The target was macrophage migration inhibitory factor from Ciona: MPEITIQTNVSSDKIASDLQEIVVELVSQHLNKPKANICVTVLTDLWMSFGESEEPCACCTVTSIVDFNAETCEKLAALLMPPLQKALGVSGTRFYLQFHEITAGIMGFQGTTVKVVRERKQSS

The starting design was a 72-residue minibinder: SEKEAEFAEAEAKLAALKEAYRENSDAYDERLEELQSYLEELGDDEDADYRELMDQLIDVIYKHRKRREAAQ

Here is the predicted structure of the unmutated complex.
Amino acid sequence: MPEITIQTNVSSDKIASDLQEIVVELVSQHLNKPKANICVTVLTDLWMSFGESEEPCACCTVTSIVDFNAETCEKLAALLMPPLQKALGVSGTRFYLQFHEITAGIMGFQGTTVKVVRERKQSS
Amino acid sequence: SEKEAEFAEAEAKLAALKEAYRENSDAYDERLEELQSYLEELGDDEDADYRELMDQLIDVIYKHRKRREAAQ
């Protein structure tokens, strides 16, 4: 059930046209999540600064039911950030990636929680 | 138990992937797909054993990527 949000001051017409597909592929491959369960939001043309500069920059958040311990996040950052910075056209020194762990019991879906949805499917 | 048997199977697939990595085998991609598909079918992403397997899988993928980059 991953949700990815990208915030950038880069114009939409300067970003790779397949950015959403790239994000879906990276998340599916490295978090081992079905593509059908991945939600991607891209916010472009934002009024942002990074280090007191308005040059191209980005902040990305990945929210998922994954154990985001520090050792694993170091490896995931190395796997995820280079292709994302290339697709966005931002320097690696002006790009943050945050990992937000969520549990199935606090993720709403279909008027209930993911935990309840999964339990109903297992009992069928 | 059935749960123990499922994770024993996943551990065997992980061992096969690690062996393919260590041997720099052409079978690496096939072993990776087999393990990833099996873990996705289990769909037990909050289980402690599942999470340990995922940590080790990410580690192998990371090491494989680094070896390829060093060879370029």

On the target, the site took in the stretch from Gln29 to Pro34, a loop carrying Ile65 and Asp67, a helical face around Lys75, Leu76 and Leu79, and nearby Glu101, Ala104 and Arg118. The binder met it with helices 2 and 3 and the loop between them. All structures and outcomes here were computed, and none came from an assay.

Each round started from the best design so far, the template. Replaced residues are always the binder's, and their contact partners the target's.

## Round 1: positions 46 and 51

Leucine went in place of Glu46, which touched Ile65 and Thr103 and hydrogen-bonded to the Ala104 backbone, and tryptophan in place of Arg51, which lay against Asp67 and salt-bridged Glu101. The pair greatly weakened the predicted interaction. Trp51 covered Ile65 through Asp67, but Leu46 only grazed Arg118. Hydrophobic bulk apparently could not repay the lost polar bonds.

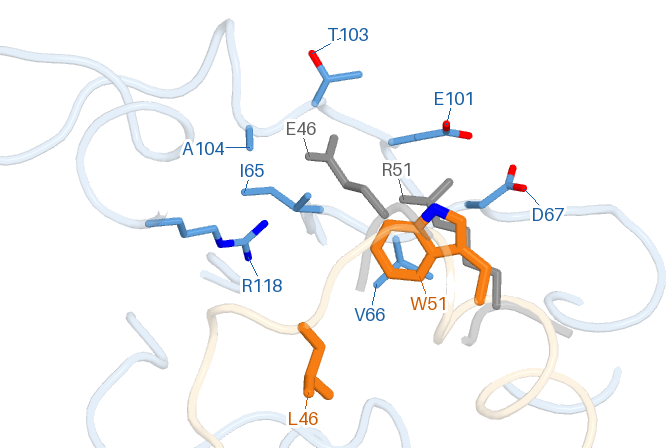
Tryptophan in place of Arg51 and leucine in place of Glu46, with old side chains gray, new ones orange, and target residues, including Ile65, Glu101 and Ala104, blue. In every panel, a dashed line is a polar contact in that particular model; only those that persist from model to model count as bonds in the text.

## Round 2: positions 32 and 39

Helix 2 took isoleucine in place of Leu32, which had no lasting partner, and valine in place of Leu39, which brushed Asn32. This variant was expected to bind far less tightly than the template. It could not be placed reliably, so contacts offered no explanation, though β-branched residues generally suit helices less well than leucine.

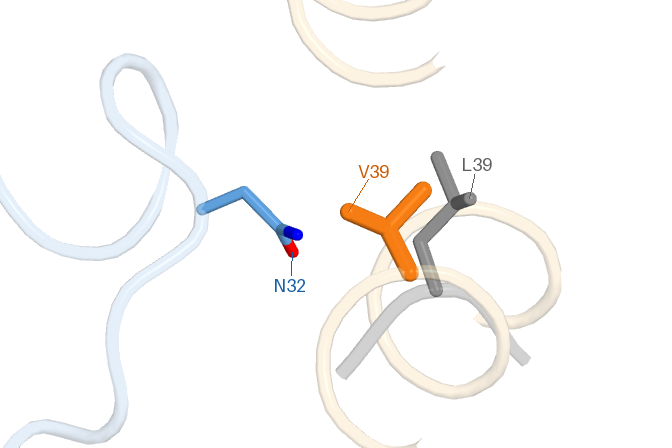
Valine in place of Leu39, beside target Asn32.

## Round 3: positions 54 and 61

Helix 3 received glutamine in place of Met54, which rested on Asn32, and methionine in place of Ile61, which rested on Leu79. In predicted binding the variant outperformed the template, and it took over that role. Gln54 hydrogen-bonded to the Leu31 backbone, while Met61 reached both His30 and Leu79. Either could have supplied the gain.

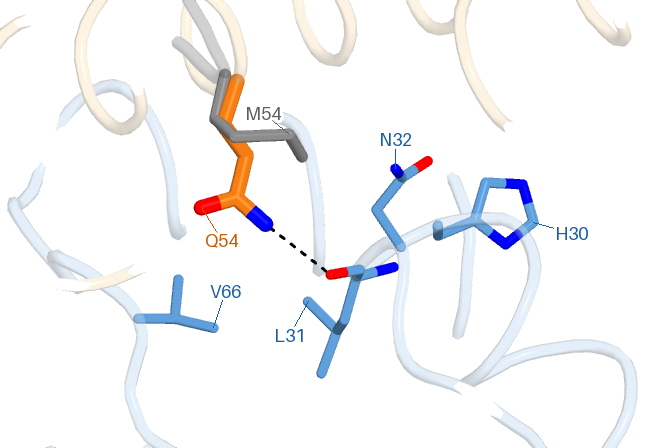
Glutamine in place of Met54, near target Leu31 and Asn32.

## Round 4: positions 39 and 54

Next came tyrosine in place of Leu39, at the edge of Asn32, and tryptophan in place of Gln54, the partner of Leu31. Together they produced a large loss in modelled binding. Tyr39 settled on Asn32 and Trp54 fitted among Leu31, Val66, Thr72 and Leu76, but binder Asp45 lost its salt bridges to Lys33 and Arg118. The added bulk may have displaced the binder's loop.

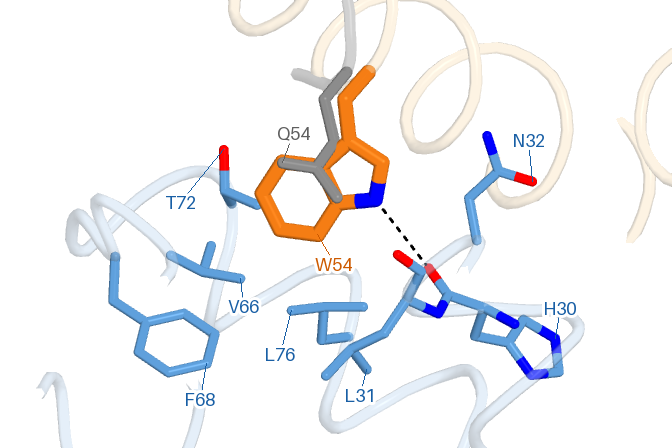
Tryptophan in place of Gln54, among target Leu31, Val66, Thr72 and Leu76.

## Round 5: positions 46 and 57

Aspartate went in place of Glu46, the loop's link to Ala104, and glutamine in place of Leu57, which skimmed Asn32. The prediction placed them far below the template. Gln57 hydrogen-bonded to Asn32, but Asp46 scarcely reached Ile65, Thr103 or Ala104, suggesting that the shorter acid fitted less well.

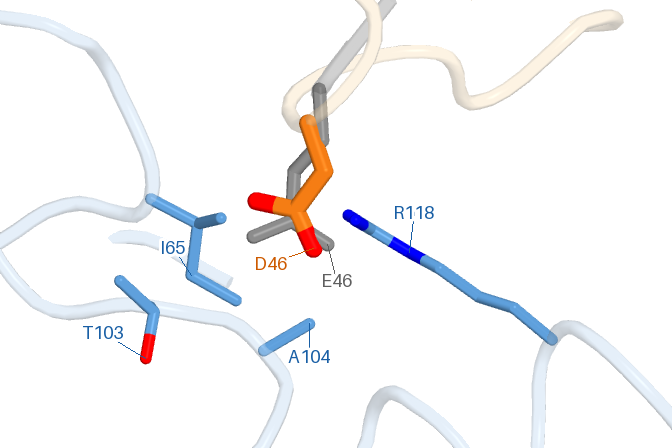
Aspartate in place of Glu46, near target Ile65, Thr103 and Ala104.

## Round 6: positions 51 and 65

Glutamine went in place of both Arg51, paired with Glu101, and Arg65, which lay on Leu79 and hydrogen-bonded to its backbone. These replacements weakened the computed interaction. The glutamines still touched Asp67 and Leu79, respectively, so the missing salt bridge and hydrogen bond were the likely cost.

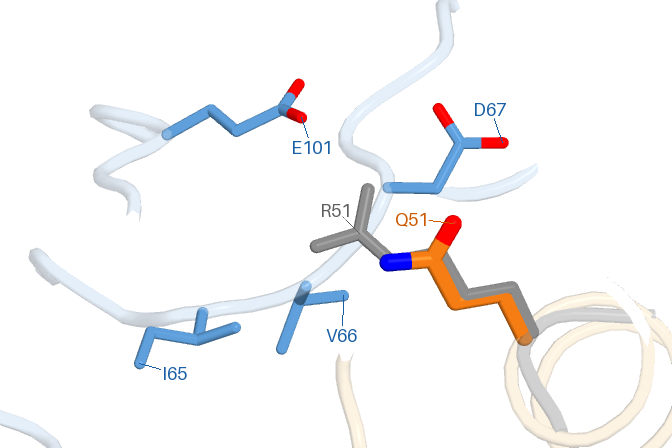
Glutamine in place of Arg51, near target Asp67 and Glu101.

## Round 7: positions 46 and 61

This round put asparagine in place of Glu46, which held Ile65, Thr103 and Ala104, and histidine in place of Met61, which spanned His30 and Leu79. The variant was predicted to bind much less tightly than the template. No trustworthy arrangement of the complex emerged, leaving the cause open.

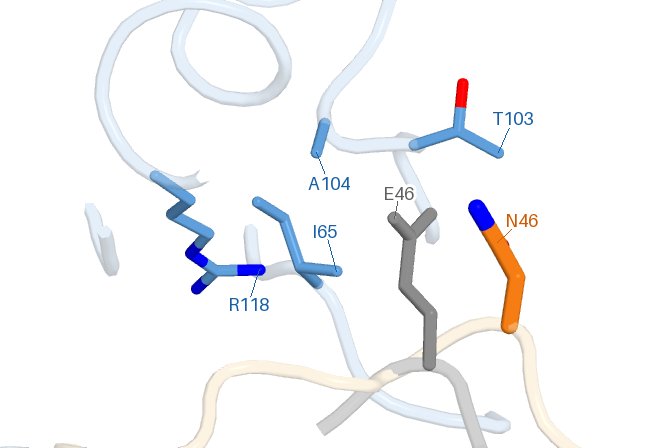
Asparagine in place of Glu46, with target Ile65, Thr103 and Ala104.

## Round 8: positions 39 and 55

Methionine went in place of Leu39, which brushed Asn32, and arginine in place of Asp55, which hydrogen-bonded to Asn69 and Thr72 but sat near the like-charged Asp67. The variant's modelled binding surpassed the template's, and both replacements were carried forward. Arg55 salt-bridged Asp67, while Met39 stayed peripheral. Relief of repulsion was a plausible reason, though neither change was tested alone.

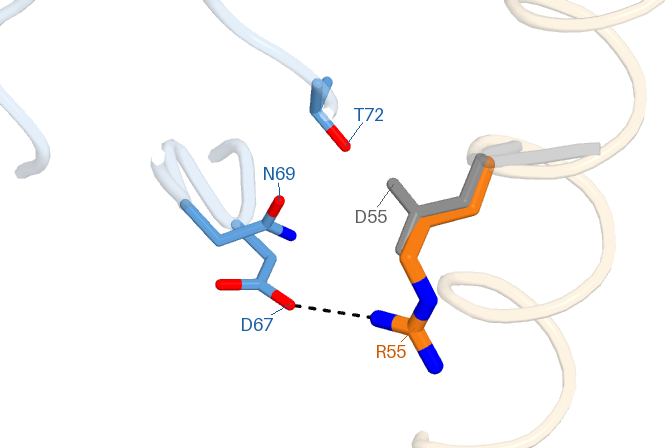
Arginine in place of Asp55, near target Asp67, Asn69 and Thr72.

## Round 9: positions 36 and 50

Threonine went in place of Gln36, which hydrogen-bonded to the Gln29 backbone, and asparagine in place of Tyr50, which grazed Asn32. Introduced into the template, they produced a loss in predicted binding. Thr36 hardly met Gln29 and Asn50 found no stable partner, so both were perhaps too short.

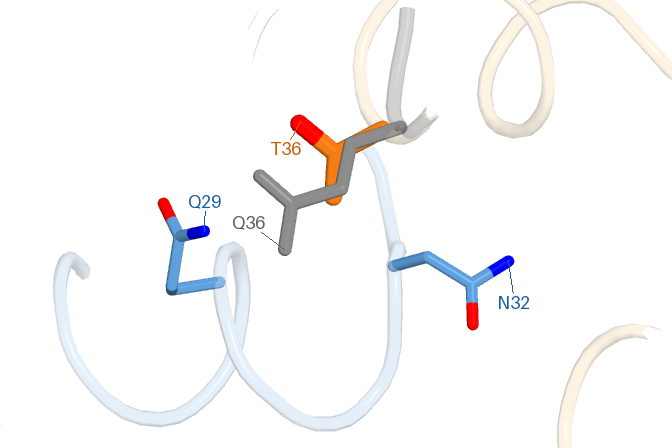
Threonine in place of Gln36, near target Gln29 and Asn32.

## Round 10: positions 45 and 58

The replacements were glutamate in place of Asp45, which bridged Lys33 and Arg118 and touched Ile65, and leucine in place of Ile58, which sat on Leu76. The calculation ranked them far below the template. Glu45 kept both bridges but left Ile65, and Leu58 added Thr72 and Lys75. Meanwhile binder Arg55 lost Asp67 and binder Met61 lost Leu79, as though these conservative changes had shifted helix 3.

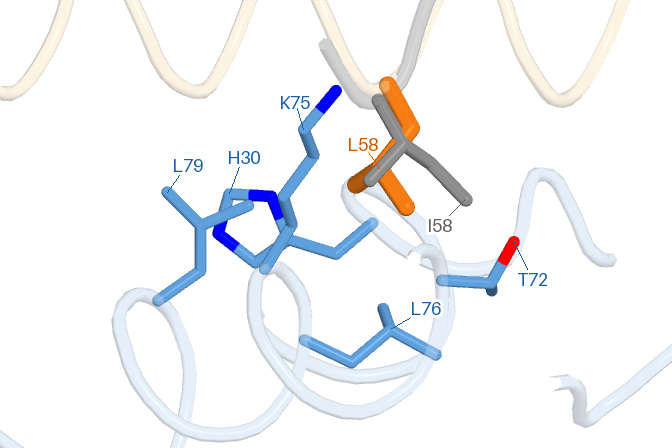
Leucine in place of Ile58, against target Thr72, Lys75 and Leu76.

## Round 11: positions 45 and 61

Serine went in place of Asp45, the partner of Lys33 and Arg118, and glutamine in place of Met61, which covered His30 and Leu79. The pair sharply weakened the predicted interaction. Gln61 kept Leu79 and hydrogen-bonded to His30, but Ser45 merely skimmed Arg118, making the lost salt bridges the likelier cause.

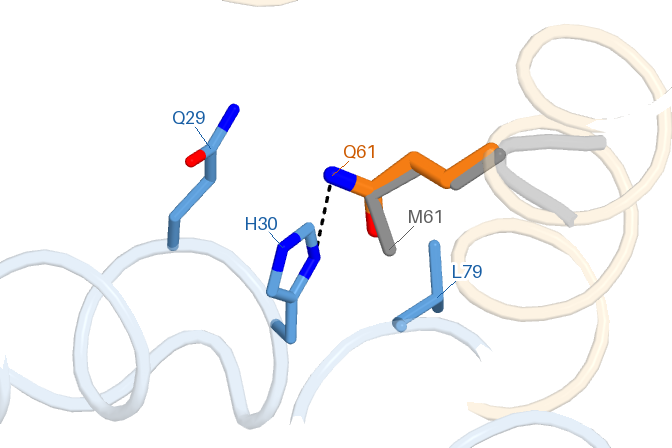
Glutamine in place of Met61, near target His30 and Leu79.

## Round 12: positions 45 and 51

Valine went in place of Asp45, which paired with Lys33 and Arg118, and leucine in place of Arg51, which paired with Glu101. The variant was expected to bind far less tightly than the template. Both new side chains made only glancing contact. Binder Asp44 picked up Lys33 and Arg118, apparently too little to offset the lost charge pairs.

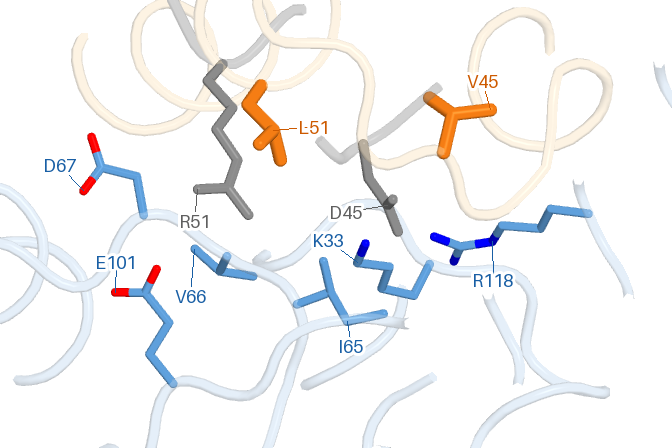
Leucine in place of Arg51 and valine in place of Asp45, with target Lys33, Glu101 and Arg118.

## Round 13: positions 46 and 65

Aspartate returned in place of Glu46, which touched Ile65 and Ala104, now with leucine in place of Arg65, which lay on Leu79. Predicted binding fell short of the template's. Leu65 covered Ala78 and Leu79. Asp46 kept the Ala104 hydrogen bond but no longer nestled against Ile65 or Ala104, again suggesting insufficient reach.

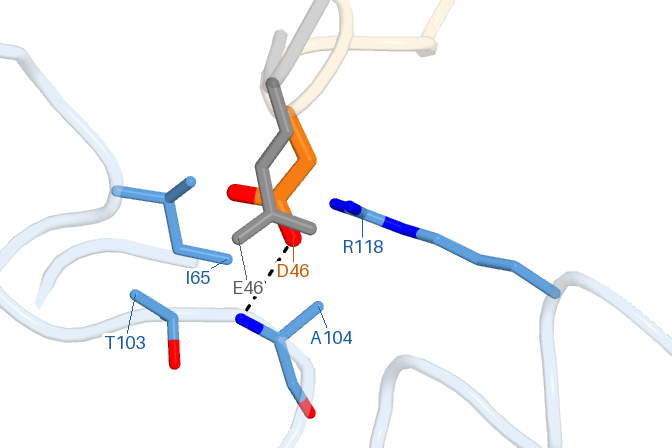
Aspartate in place of Glu46, beside target Ile65 and Ala104.

## Round 14: positions 36 and 45

Glutamate went in place of Gln36, bonded to the Gln29 backbone, and glutamine in place of Asp45, paired with Lys33 and Arg118. They produced a large loss in computed binding. Glu36, unable to donate a hydrogen bond when charged, lay on Asn32 instead, and Gln45 only hydrogen-bonded to Lys33. Acid and amide seemed not to be interchangeable here.

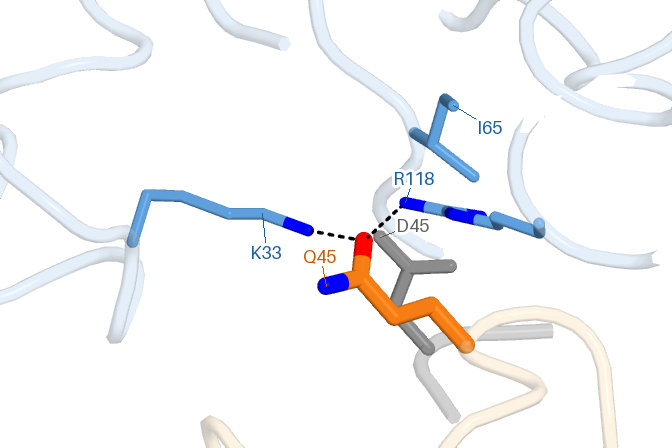
Glutamine in place of Asp45, near target Lys33, Ile65 and Arg118.

## Round 15: positions 40 and 65

Isoleucine went in place of Glu40, which touched Pro34, and leucine in place of Arg65, which touched Leu79. The prediction put this variant above the template, which it succeeded. Ile40 spread across Asn32, Lys33 and Pro34, Leu65 added Ala78, and binder Gln54 gained a hydrogen bond to Asn32. Broader packing probably helped, even though binder Arg55 left Asp67 and approached the like-charged Lys75.

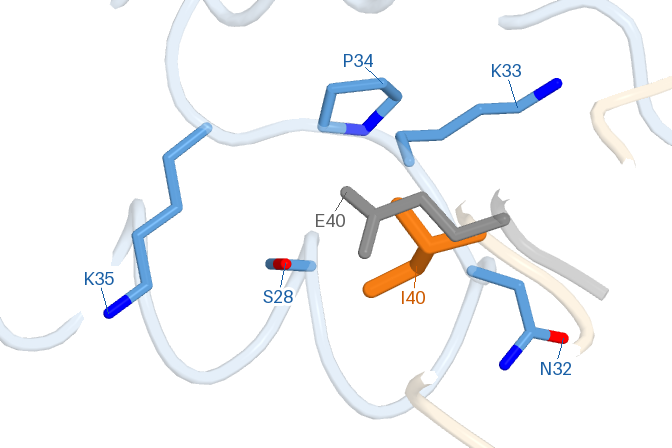
Isoleucine in place of Glu40, against target Asn32, Lys33 and Pro34.

## Round 16: positions 54 and 59

Leucine went in place of Gln54, hydrogen-bonded to Leu31 and Asn32, and glutamate in place of Asp59, salt-bridged to Lys75. The pair greatly weakened the modelled interaction. Leucine cannot make those side-chain hydrogen bonds, but without a reliable model of the complex that explanation remained a guess.

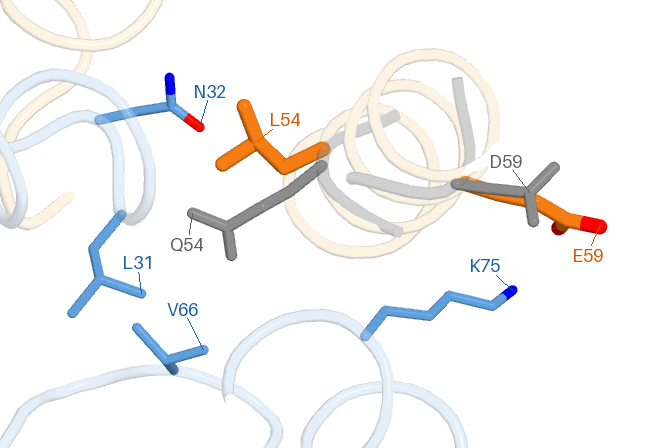
Leucine in place of Gln54 and glutamate in place of Asp59, overlaid on the earlier design's pose, with target Leu31, Asn32 and Lys75.

## Round 17: positions 40 and 51

Tyrosine went in place of Ile40, which covered Asn32 through Pro34, and isoleucine in place of Arg51, which met Asp67 and Glu101. The variant was predicted to bind far less tightly than the template. Tyr40 kept the same partners, whereas Ile51 retained only Asp67. Suspicion again fell on the lost Glu101 salt bridge.

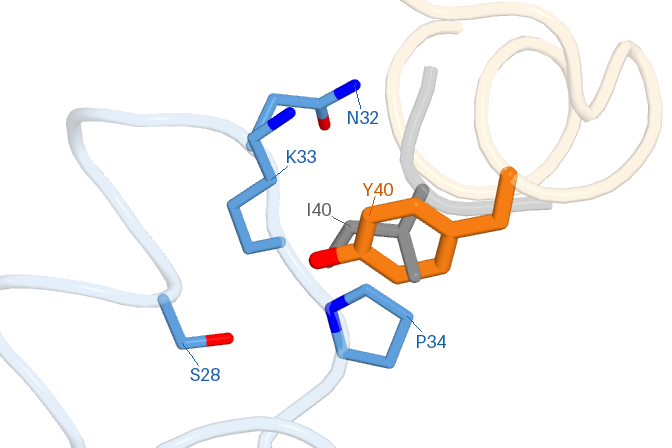
Tyrosine in place of Ile40, against target Asn32, Lys33 and Pro34.

## Round 18: positions 46 and 57

Arginine went in place of Glu46, which held Ile65 and Ala104, and phenylalanine in place of Leu57, which skimmed Asn32. In computed binding the variant badly underperformed the template. Phe57 rested on Asn32, but Arg46 only brushed Gln122, and binder Asp45 ceded Lys33 to its own neighbour Asp44. Reversing a charge near this basic patch may have repositioned the loop.

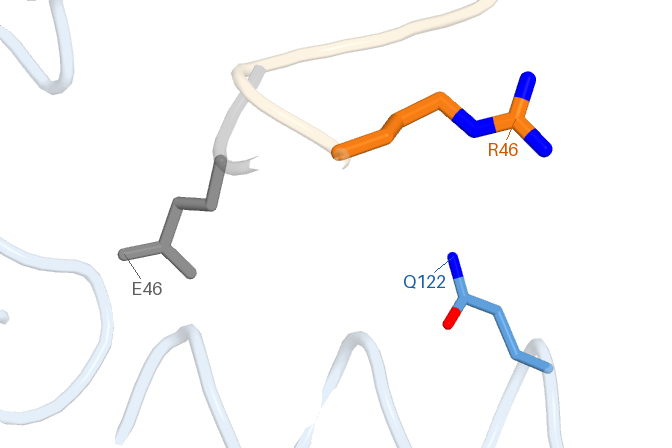
Arginine in place of Glu46, with the old binder overlaid on the new pose, near target Gln122.

## The resulting design

The best design came from round 15: SEKEAEFAEAEAKLAALKEAYRENSDAYDERLEELQSYMIELGDDEDADYRELQRQLIDVMYKHLKRREAAQ

It carried Met39, Ile40, Gln54, Arg55, Met61 and Leu65. Its predicted binding was far better than the starting design's, and its interface was modelled with confidence.

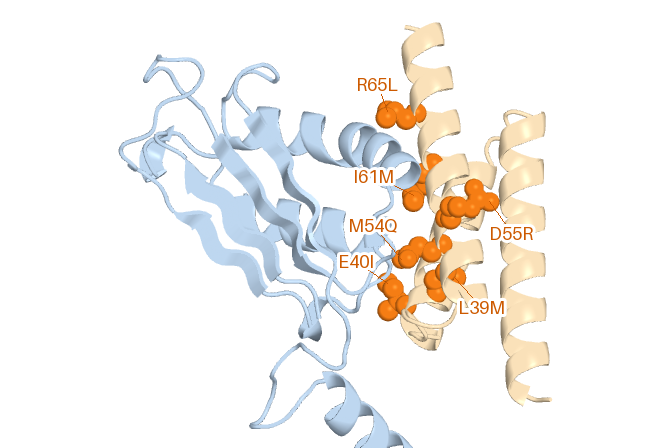
The final complex, with the target pale blue, the binder pale orange, and side chains that differ from the start as orange spheres.

## What the predictions favored

Because replacements came in pairs, single-position preferences remained inferences. The clearest was for a charged centre on the binder: Asp45 facing target Lys33 and Arg118, Glu46 reaching the target's Ala104 backbone, and Arg51 pairing with target Glu101. Every variant that altered one of these fared worse, even when the charge was kept.

Around that centre, the predictions favored glutamines at binder positions 36 and 54 to bond with the target backbone, and aliphatic side chains at 40, over target Pro34, and at 58, 61 and 65, along the target helix bearing Leu76 and Leu79. Binder Asp59 and Tyr62 held target Lys75, and position 55 seemed better without an acid near target Asp67.

The things to avoid were neutralizing, reversing or resizing the central charges, shortening the hydrogen-bonding side chains, and adding aromatic bulk at the expense of existing salt bridges.